Side-chain swaps in a minibinder against a Pseudomonadaceae N-acetyltransferase

The target is UDP-4-amino-4,6-dideoxy-N-acetyl-beta-L-altrosamine N-acetyltransferase from Pseudomonadaceae.

Target sequence: MSAVPAPTFQLRPVTLDDAALLLRWRNAEPVRQCMYNTAEIALPEHQRWLQRELANPASRHLLLERDGAPVGYASLADISERHRRCTWGFNLGDASQPRGTGLRMLALLAEQVFEVLQLEKICSEVLDFNAASLRVHQRLGFVAEGRLRRHIHRPDGVFDVEVLALFAEDWRRLRGPLLAELFDE

Starting binder sequence: SRELFKIRIKMAVYSANNPKLRAVLNEVLKEKRKKKLGGKELRKLLIKRMKENGLSQETISKFETD

In silico complex, binder last:
């Protein structure tokens, strides 16, 4: 008997029709507690934000689909052709996603940044308590560029932020075995 | 197989902003499952369907190697 077919992952652009889905994910635990701003956001406010973002040429907003079902959201911000860099962000959909879904999503996003957009650097900021995100960034080959002390003030505390970067030449060197591990089934 | 996962990465990445390519990929994947195609067979089928559906040679070339 043949092995069960591996799932198909695809990235697609976010549209305004996705606003409610993205809001549901953004407002749910634990995603909300890993945001710089933990306040819940109302749907009209989120729709206006998304409309502005979809019109912004310096940003990209993508959904990861697994076998046609949306499972995660990723964004690129501050895309600069002049400085050959961007900043990224992400969150998974429902909490029940299989282990490695985030790593798969970000590996595909790195391919998008370095091979499609042909930029040279991905910047990321991670709250210092977000161990899952820090582990994913480490697996992708990000390196530390700094620590912003007492950078985020929230009702529940004051937090440091790790400043991380991934470089195109490092990604191209490490990606072969990683992509095979994640997608060769 | 190593060729199969490389094709899947390209499918996932290059279809993001190309609806015509996405449609072709979806149909090719249905055929792959029915016929249980390996990586080399999948690449040939994909390129054939992309040409039949009028995708640009620039787009097709992304799938012709490796």
């Amino acid at each position: 008997m043949s092995a069960v077919p591996a799932p198909t992952f695809q990235l697609r652009p976010v549209t305004l029709d996705d606003a409610a889905l993205l809001l549901r994910w953004r407002n749910a635990e634990p995603v909300r507690q890993c945001m710089y701003n933990t306040a819940e956001i109302a749907l009209p406010e989120h729709q206006r934000w998304l409309q502005r973002e979809l019109a912004n040429p310096a940003s990209r907003h993508l959904l990861l689909e697994r076998d046609g079902a949306p499972v995660g959201y990723a964004s690129l911000a501050d895309i600069s052709e002049r400085h050959r860099r961007c900043t990224w962000g992400f969150n998974l959909g429902d909490a029940s996603q299989p282990r490695g879904t985030g790593l798969r999503m970000l590996a595909l996003l790195a391919e998008q940044v370095f091979e499609v957009l042909q930029l040279e650097k991905i910047c990321s900021e991670v709250l210092d308590f977000n161990a899952a995100s820090l582990r994913v960034h480490q697996r992708l080959g990000f390196v530390a560029e700094g620590r912003l002390r007492r950078h985020i003030h929230r009702p529940d505390g004051v937090f440091d932020v790790e400043v991380l970067a991934l470089f195109a030449e490092d990604w191209r060197r490490l990606r072969g075995p990683l992509l095979a591990e994640l997608f060769d089934e | 197989s190593r060729e199969l996962f490389k094709i899947r990465i390209k499918m996932a990445v290059y279809s993001a902003n190309n609806p015509k390519l996405r449609a072709v990929l979806n149909e090719v994947l249905k055929e792959k499952r029915k016929k249980k195609l390996g990586g080399k067979e999948l690449r040939k089928l994909l390129i054939k369907r992309m040409k039949e559906n009028g995708l640009s040679q620039e787009t097709i070339s992304k799938f012709e190697t490796d």

All structures and binding effects described here are predicted by computation, not measured at the bench.

The first variant swaps Ile7 to Leu in the binder's first helix, where the isoleucine has no lasting contact with the target. It comes out behind the starting design in the prediction, with no dependable placement on the target. The contacts do not explain why.

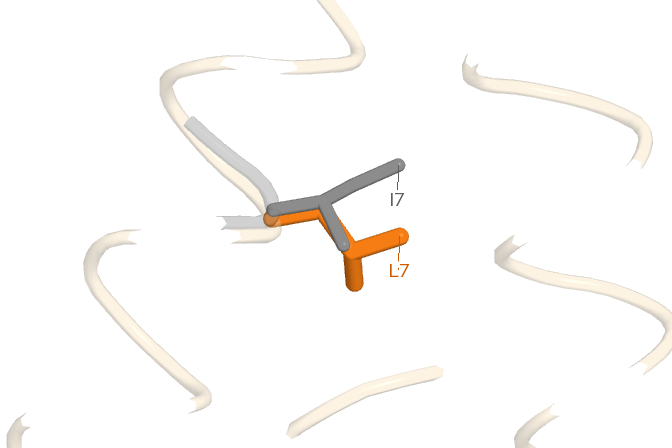
Ile7 to Leu, old side chain in gray and new in orange, with no target residue (blue in other close-ups) near enough to draw. Throughout, dashed lines are the polar contacts of just the one model drawn; the text goes by what most predictions agree on, which may be fewer bonds.

Next, binder Ala12 goes to Leu and Arg33 to Thr. Ala12, in the first helix, rests on target Leu108 and shares a backbone hydrogen bond with Leu11; Arg33, in the second, grazes target Thr8. The pair falls behind in the prediction and has no clear docking position. Leucine may be too bulky so near the target's backbone, though either swap could be responsible.

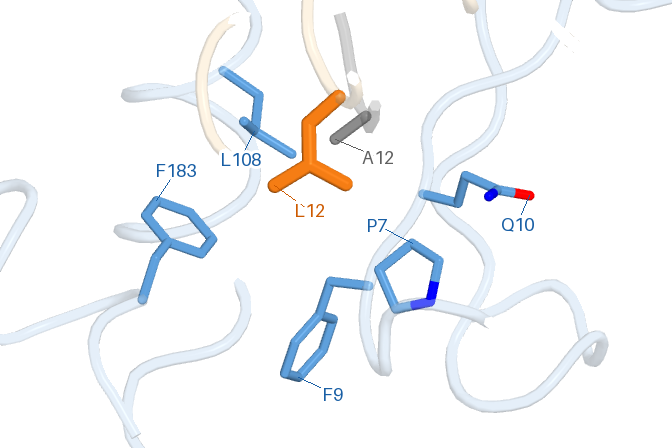
Ala12 to Leu, with target Phe9, Gln10, Leu108 and Phe183.

Arg8 to Met replaces a first-helix side chain that hydrogen bonds to the backbone of target Phe183. The prediction puts this variant far behind. No reliable complex emerges, plausibly because methionine cannot donate that bond.

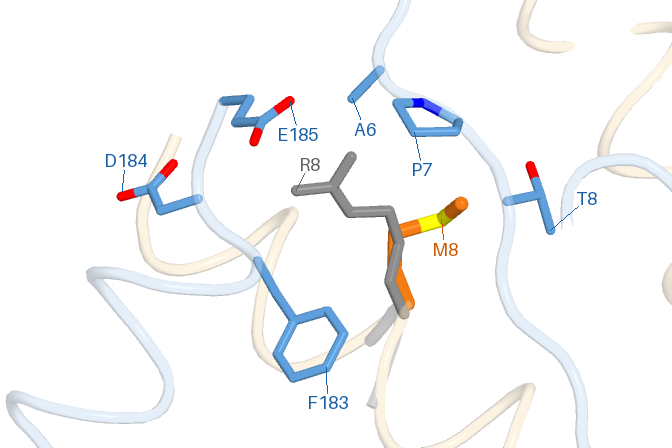
Arg8 to Met, laid onto the earlier design's pose, near target Pro7, Phe183 and Glu185.

Binder Ile9 to Thr comes with Arg33 to Pro. Ile9 sits against the hydrophobic target residues Leu108, Leu179 and Phe183, while Arg33 only brushes target Thr8. This variant comes out behind, its modelled position uncertain. A hydroxyl on an oily patch and a proline in a helix could each be costly.

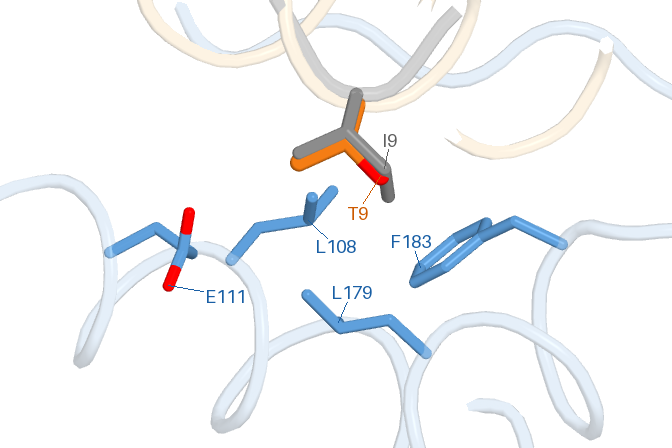
Ile9 to Thr, with target Leu108, Leu179 and Phe183.

Another variant combines binder Ser1 to Lys, Val13 to Glu and Arg33 to His. The Ser1 backbone hydrogen bonds to target Asp184, Val13 lies against target Glu111 and Gln112, and Arg33 skims target Thr8. It lands far behind in the prediction, without a convincing pose. Repulsion between the new glutamate and target Glu111 is a reasonable suspect, but is not tested alone.

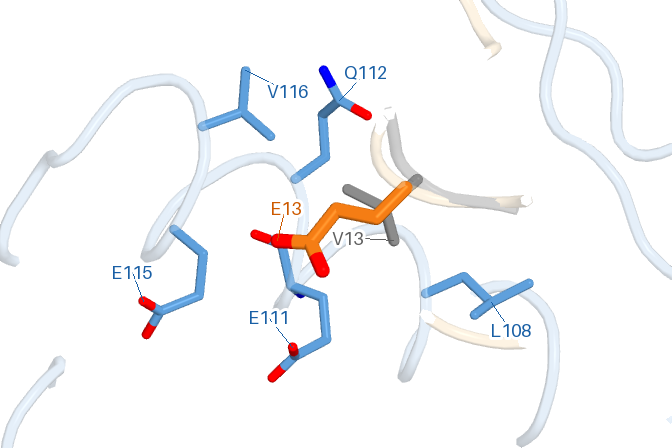
Val13 to Glu, laid onto the earlier design's pose, near target Glu111, Gln112 and Glu115.

Asn17 to Phe alters the loop after the binder's first helix, where asparagine only just reaches target Pro13, Arg60 and Gln112. It comes out far ahead in the prediction and becomes the best design so far. The ring settles against target Pro13, Arg60 and Leu62, probably burying nonpolar surface that the small amide leaves open. Binder Asn26 also gains a hydrogen bond to target Gln10.

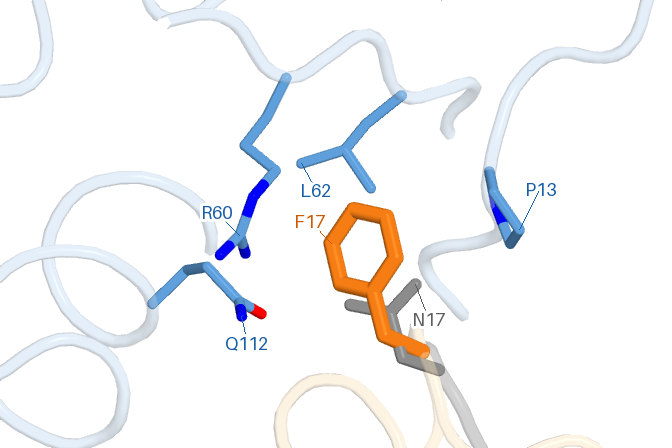
Asn17 to Phe, with target Pro13, Arg60, Leu62 and Gln112.

On that background, binder Phe5 goes to Gly, Leu25 to Val and Lys36 to Gly. Phe5 covers target Leu179, Ala180, Phe183 and Asp184; the other two have no regular partner. The variant moves ahead in the prediction, and all three swaps are carried forward. Gly5 and Val25 scarcely meet the target, and Gly36 stays clear. Binder Leu4 now leans on target Glu185 and binder Arg8 forms a salt bridge with it, while Ala12 loses its bond to target Leu11. Removing the ring may let the helix settle differently, but no single swap can take the credit.

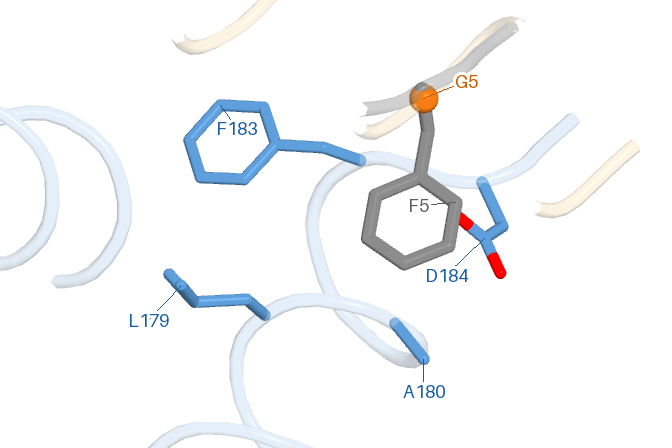
Phe5 to Gly, with target Leu179, Ala180, Phe183 and Asp184.

Binder Ile9 to Leu, Val13 to Ala and Leu29 to Phe come together. Ile9 occupies its hydrophobic patch, Val13 contacts target Leu108, Glu111 and Gln112, and Leu29 grazes target Thr8 and Gln10. The prediction leaves this variant far behind the best design so far and cannot place it reliably. Reshaping one packing residue while shrinking its neighbour may spoil the fit around target Leu108, though Phe29 could contribute.

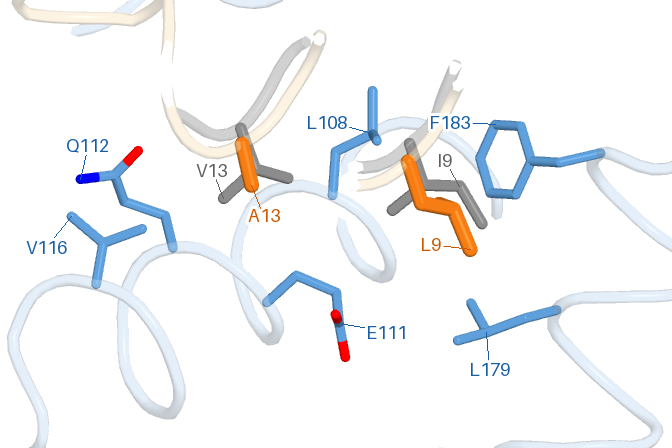
Ile9 to Leu and Val13 to Ala, with target Leu108, Glu111, Gln112 and Phe183.

The next variant pairs binder Ile9 to Val, on the same patch, with Leu46 to His, at a third-helix position with no steady target contact. It comes out behind in the prediction. Val9 keeps isoleucine's partners and adds target Glu111. Hydrogen bonds appear to target Phe183 and Asp184, while binder Leu4 leaves target Glu185. Valine may fill the patch less well, or histidine may disturb the binder's own fold.

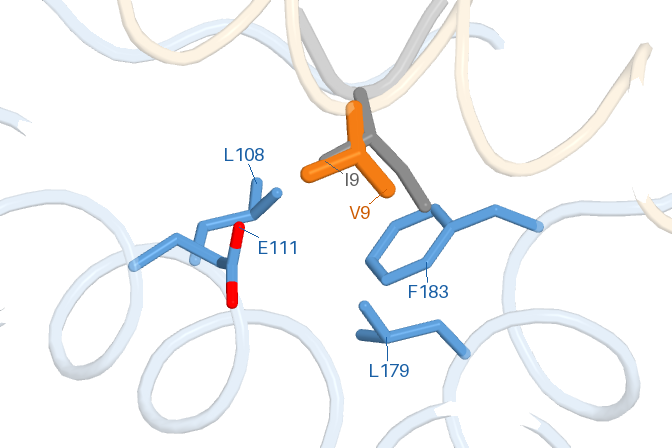
Ile9 to Val, with target Leu108, Glu111, Leu179 and Phe183.

Near the binder's N terminus, Arg2 goes to Thr and Leu4 to Arg. Arg2 brushes target Asp184, and Leu4 rests on target Glu185. In the prediction, the pair ends up behind. Thr2 packs against and hydrogen bonds to target Asp184, but Arg4 finds no stable partner. The new bonds may be too exposed to water to repay the lost packing.

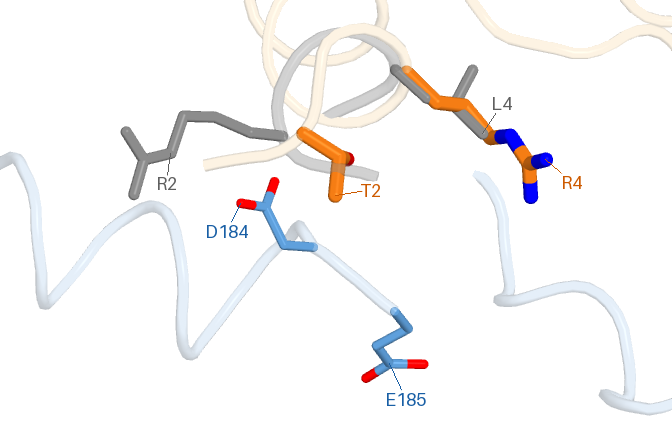
Arg2 to Thr and Leu4 to Arg, with target Asp184 and Glu185.

In the binder's second helix, Leu29 goes to Tyr and Lys32 to Tyr. The leucine lightly touches target Thr8 and Gln10, the lysine target Glu185. This variant comes out ahead in the prediction and is now the best design so far. Tyr29 lies on target Thr8 and Phe9 and hydrogen bonds to the Phe9 backbone; Tyr32 lies on target Pro5 and Thr8 and bonds to the Ala6 backbone. Tyrosine seems suited to this stretch, offering a ring for packing and a hydroxyl for the main chain. Binder Arg8 trades its salt bridge for contacts with target Ala6 and the Phe183 backbone, while binder Leu4 and Asn26 lose their earlier interactions.

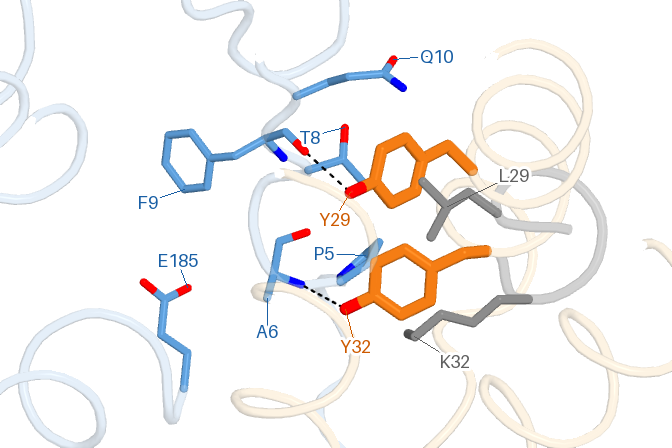
Leu29 to Tyr and Lys32 to Tyr, with target Pro5, Ala6, Thr8 and Phe9.

With both tyrosines kept, binder Ser1 goes to Tyr, Arg33 to His and Gly36 to Ile. Ser1 here shares a backbone hydrogen bond with target Glu185, Arg33 bonds to target Thr8 and packs against it and Asp67, and Gly36 grazes target Pro5. The prediction places the variant behind. Tyr1 reaches the surface around target Leu179, His33 retains only packing on target Thr8, and Ile36 meets target Ala3, Val4 and Pro5. Extra contact from loop positions apparently does not ensure a gain, and the cause of the drop is unclear.

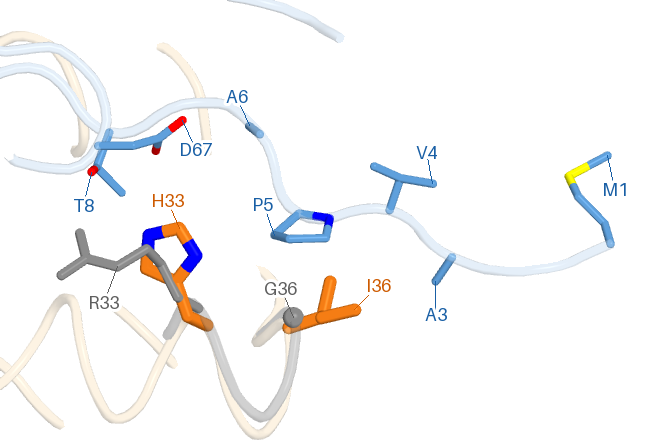
Arg33 to His and Gly36 to Ile, with target Ala3, Val4, Pro5, Thr8 and Asp67.

Binder Ala12 to Lys changes a residue that now sits against target Phe9 and Leu108 and again bonds to the Leu11 backbone. It comes out far behind in the prediction. Lysine hydrogen bonds to the target's Phe9 backbone, but the Leu11 bond is gone, and binder Arg8 loses hold of target Ala6 and Pro7. As with leucine earlier, the likely trouble is lack of room.

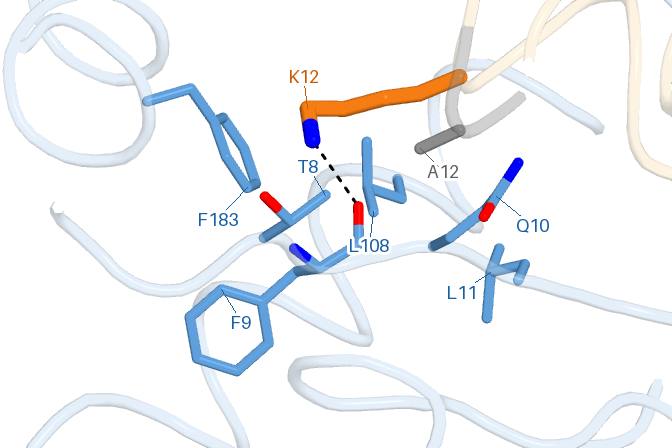
Ala12 to Lys, with target Phe9, Leu11, Leu108 and Phe183.

Binder Arg33 to Pro, this time alone, replaces the side chain touching target Thr8 and Asp67. The variant drops behind in the prediction. Proline merely skims target Pro5, and binder Tyr29 and Tyr32 lose packing on target Phe9 and Pro5 respectively, suggesting that it distorts their helix.

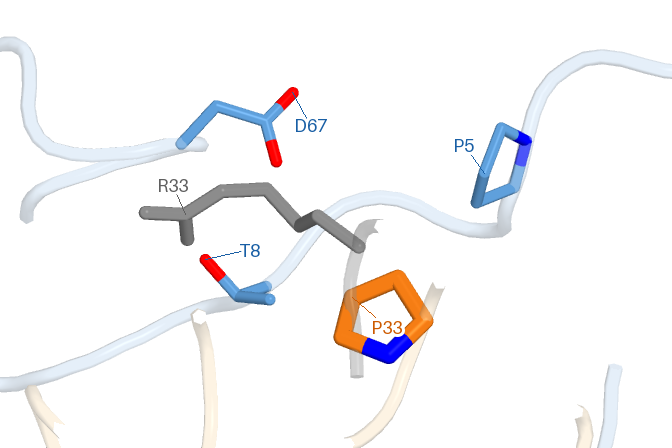
Arg33 to Pro, with target Pro5, Thr8 and Asp67.

Lys6 to Gln, in the binder's first helix, changes a residue in glancing contact with target Asp184. It comes out about level in the prediction and is not kept. Glutamine makes the same faint contact, so the charge here probably matters little.

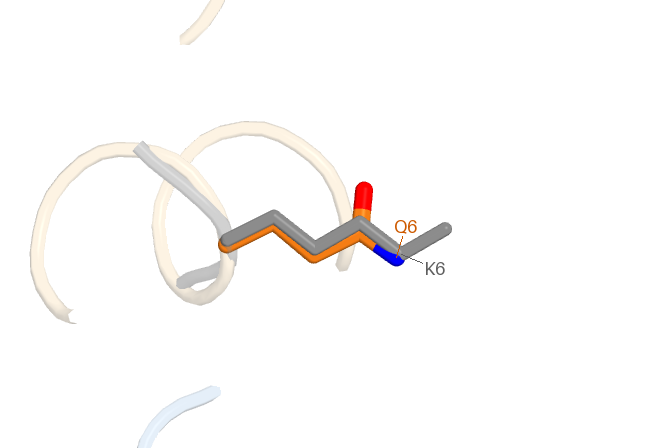
Lys6 to Gln, with no target residue close enough to draw.

Binder Arg33 to Met again replaces the arginine at target Thr8 and Asp67. The prediction is essentially unchanged, and arginine stays. Methionine lies against target Pro5 and Thr8 without the hydrogen bond, which suggests that a long, helix-compatible side chain is enough here.

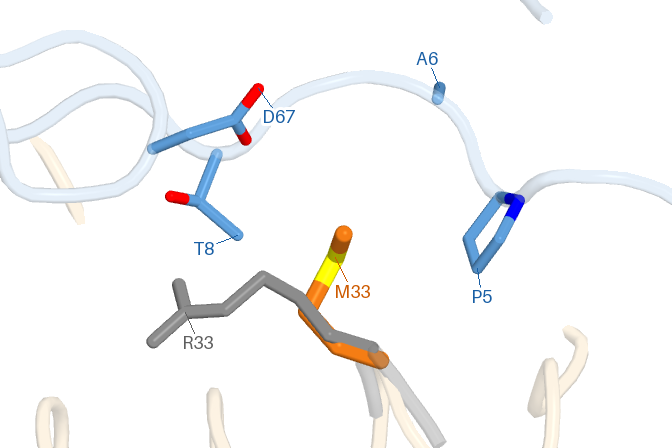
Arg33 to Met, with target Pro5, Ala6, Thr8 and Asp67.

The best design overall carries Phe5 to Gly, Asn17 to Phe, Leu25 to Val, Leu29 to Tyr, Lys32 to Tyr and Lys36 to Gly. It comes out far ahead of the start in the prediction, with a confidently modelled interface.

Final binder sequence: SRELGKIRIKMAVYSAFNPKLRAVVNEVYKEYRKKGLGGKELRKLLIKRMKENGLSQETISKFETD

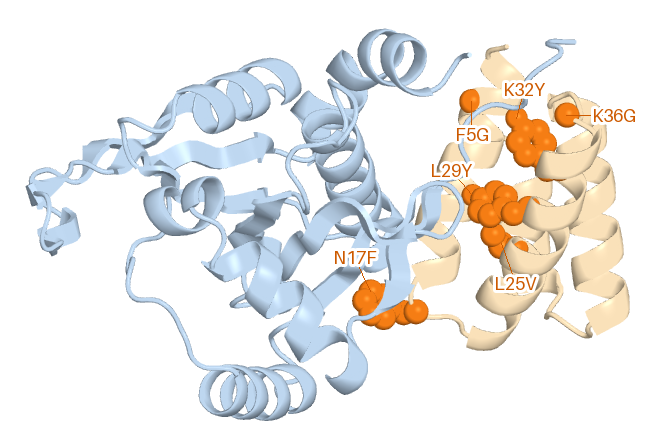
The final complex, with the target pale blue, the binder pale orange and side chains that differ from the start as orange spheres.

Against this target, the predictions favor a first helix with Arg8 bonding to the target's backbone and a small Ala12 where the chains come close. Ile9 and Val13 appear to suit the surface around target Leu108, although they are only changed alongside other residues. The clearest single gain is an aromatic ring at binder position 17, against target Pro13, Arg60 and Leu62. Tyrosines at binder positions 29 and 32 are favored as a pair along target Pro5 to Phe9, and binder position 33 accepts arginine or methionine. The predictions argue against losing Arg8, enlarging Ala12 or putting proline at 33 and, less certainly, against a polar or smaller residue at binder position 9 or an acid at 13.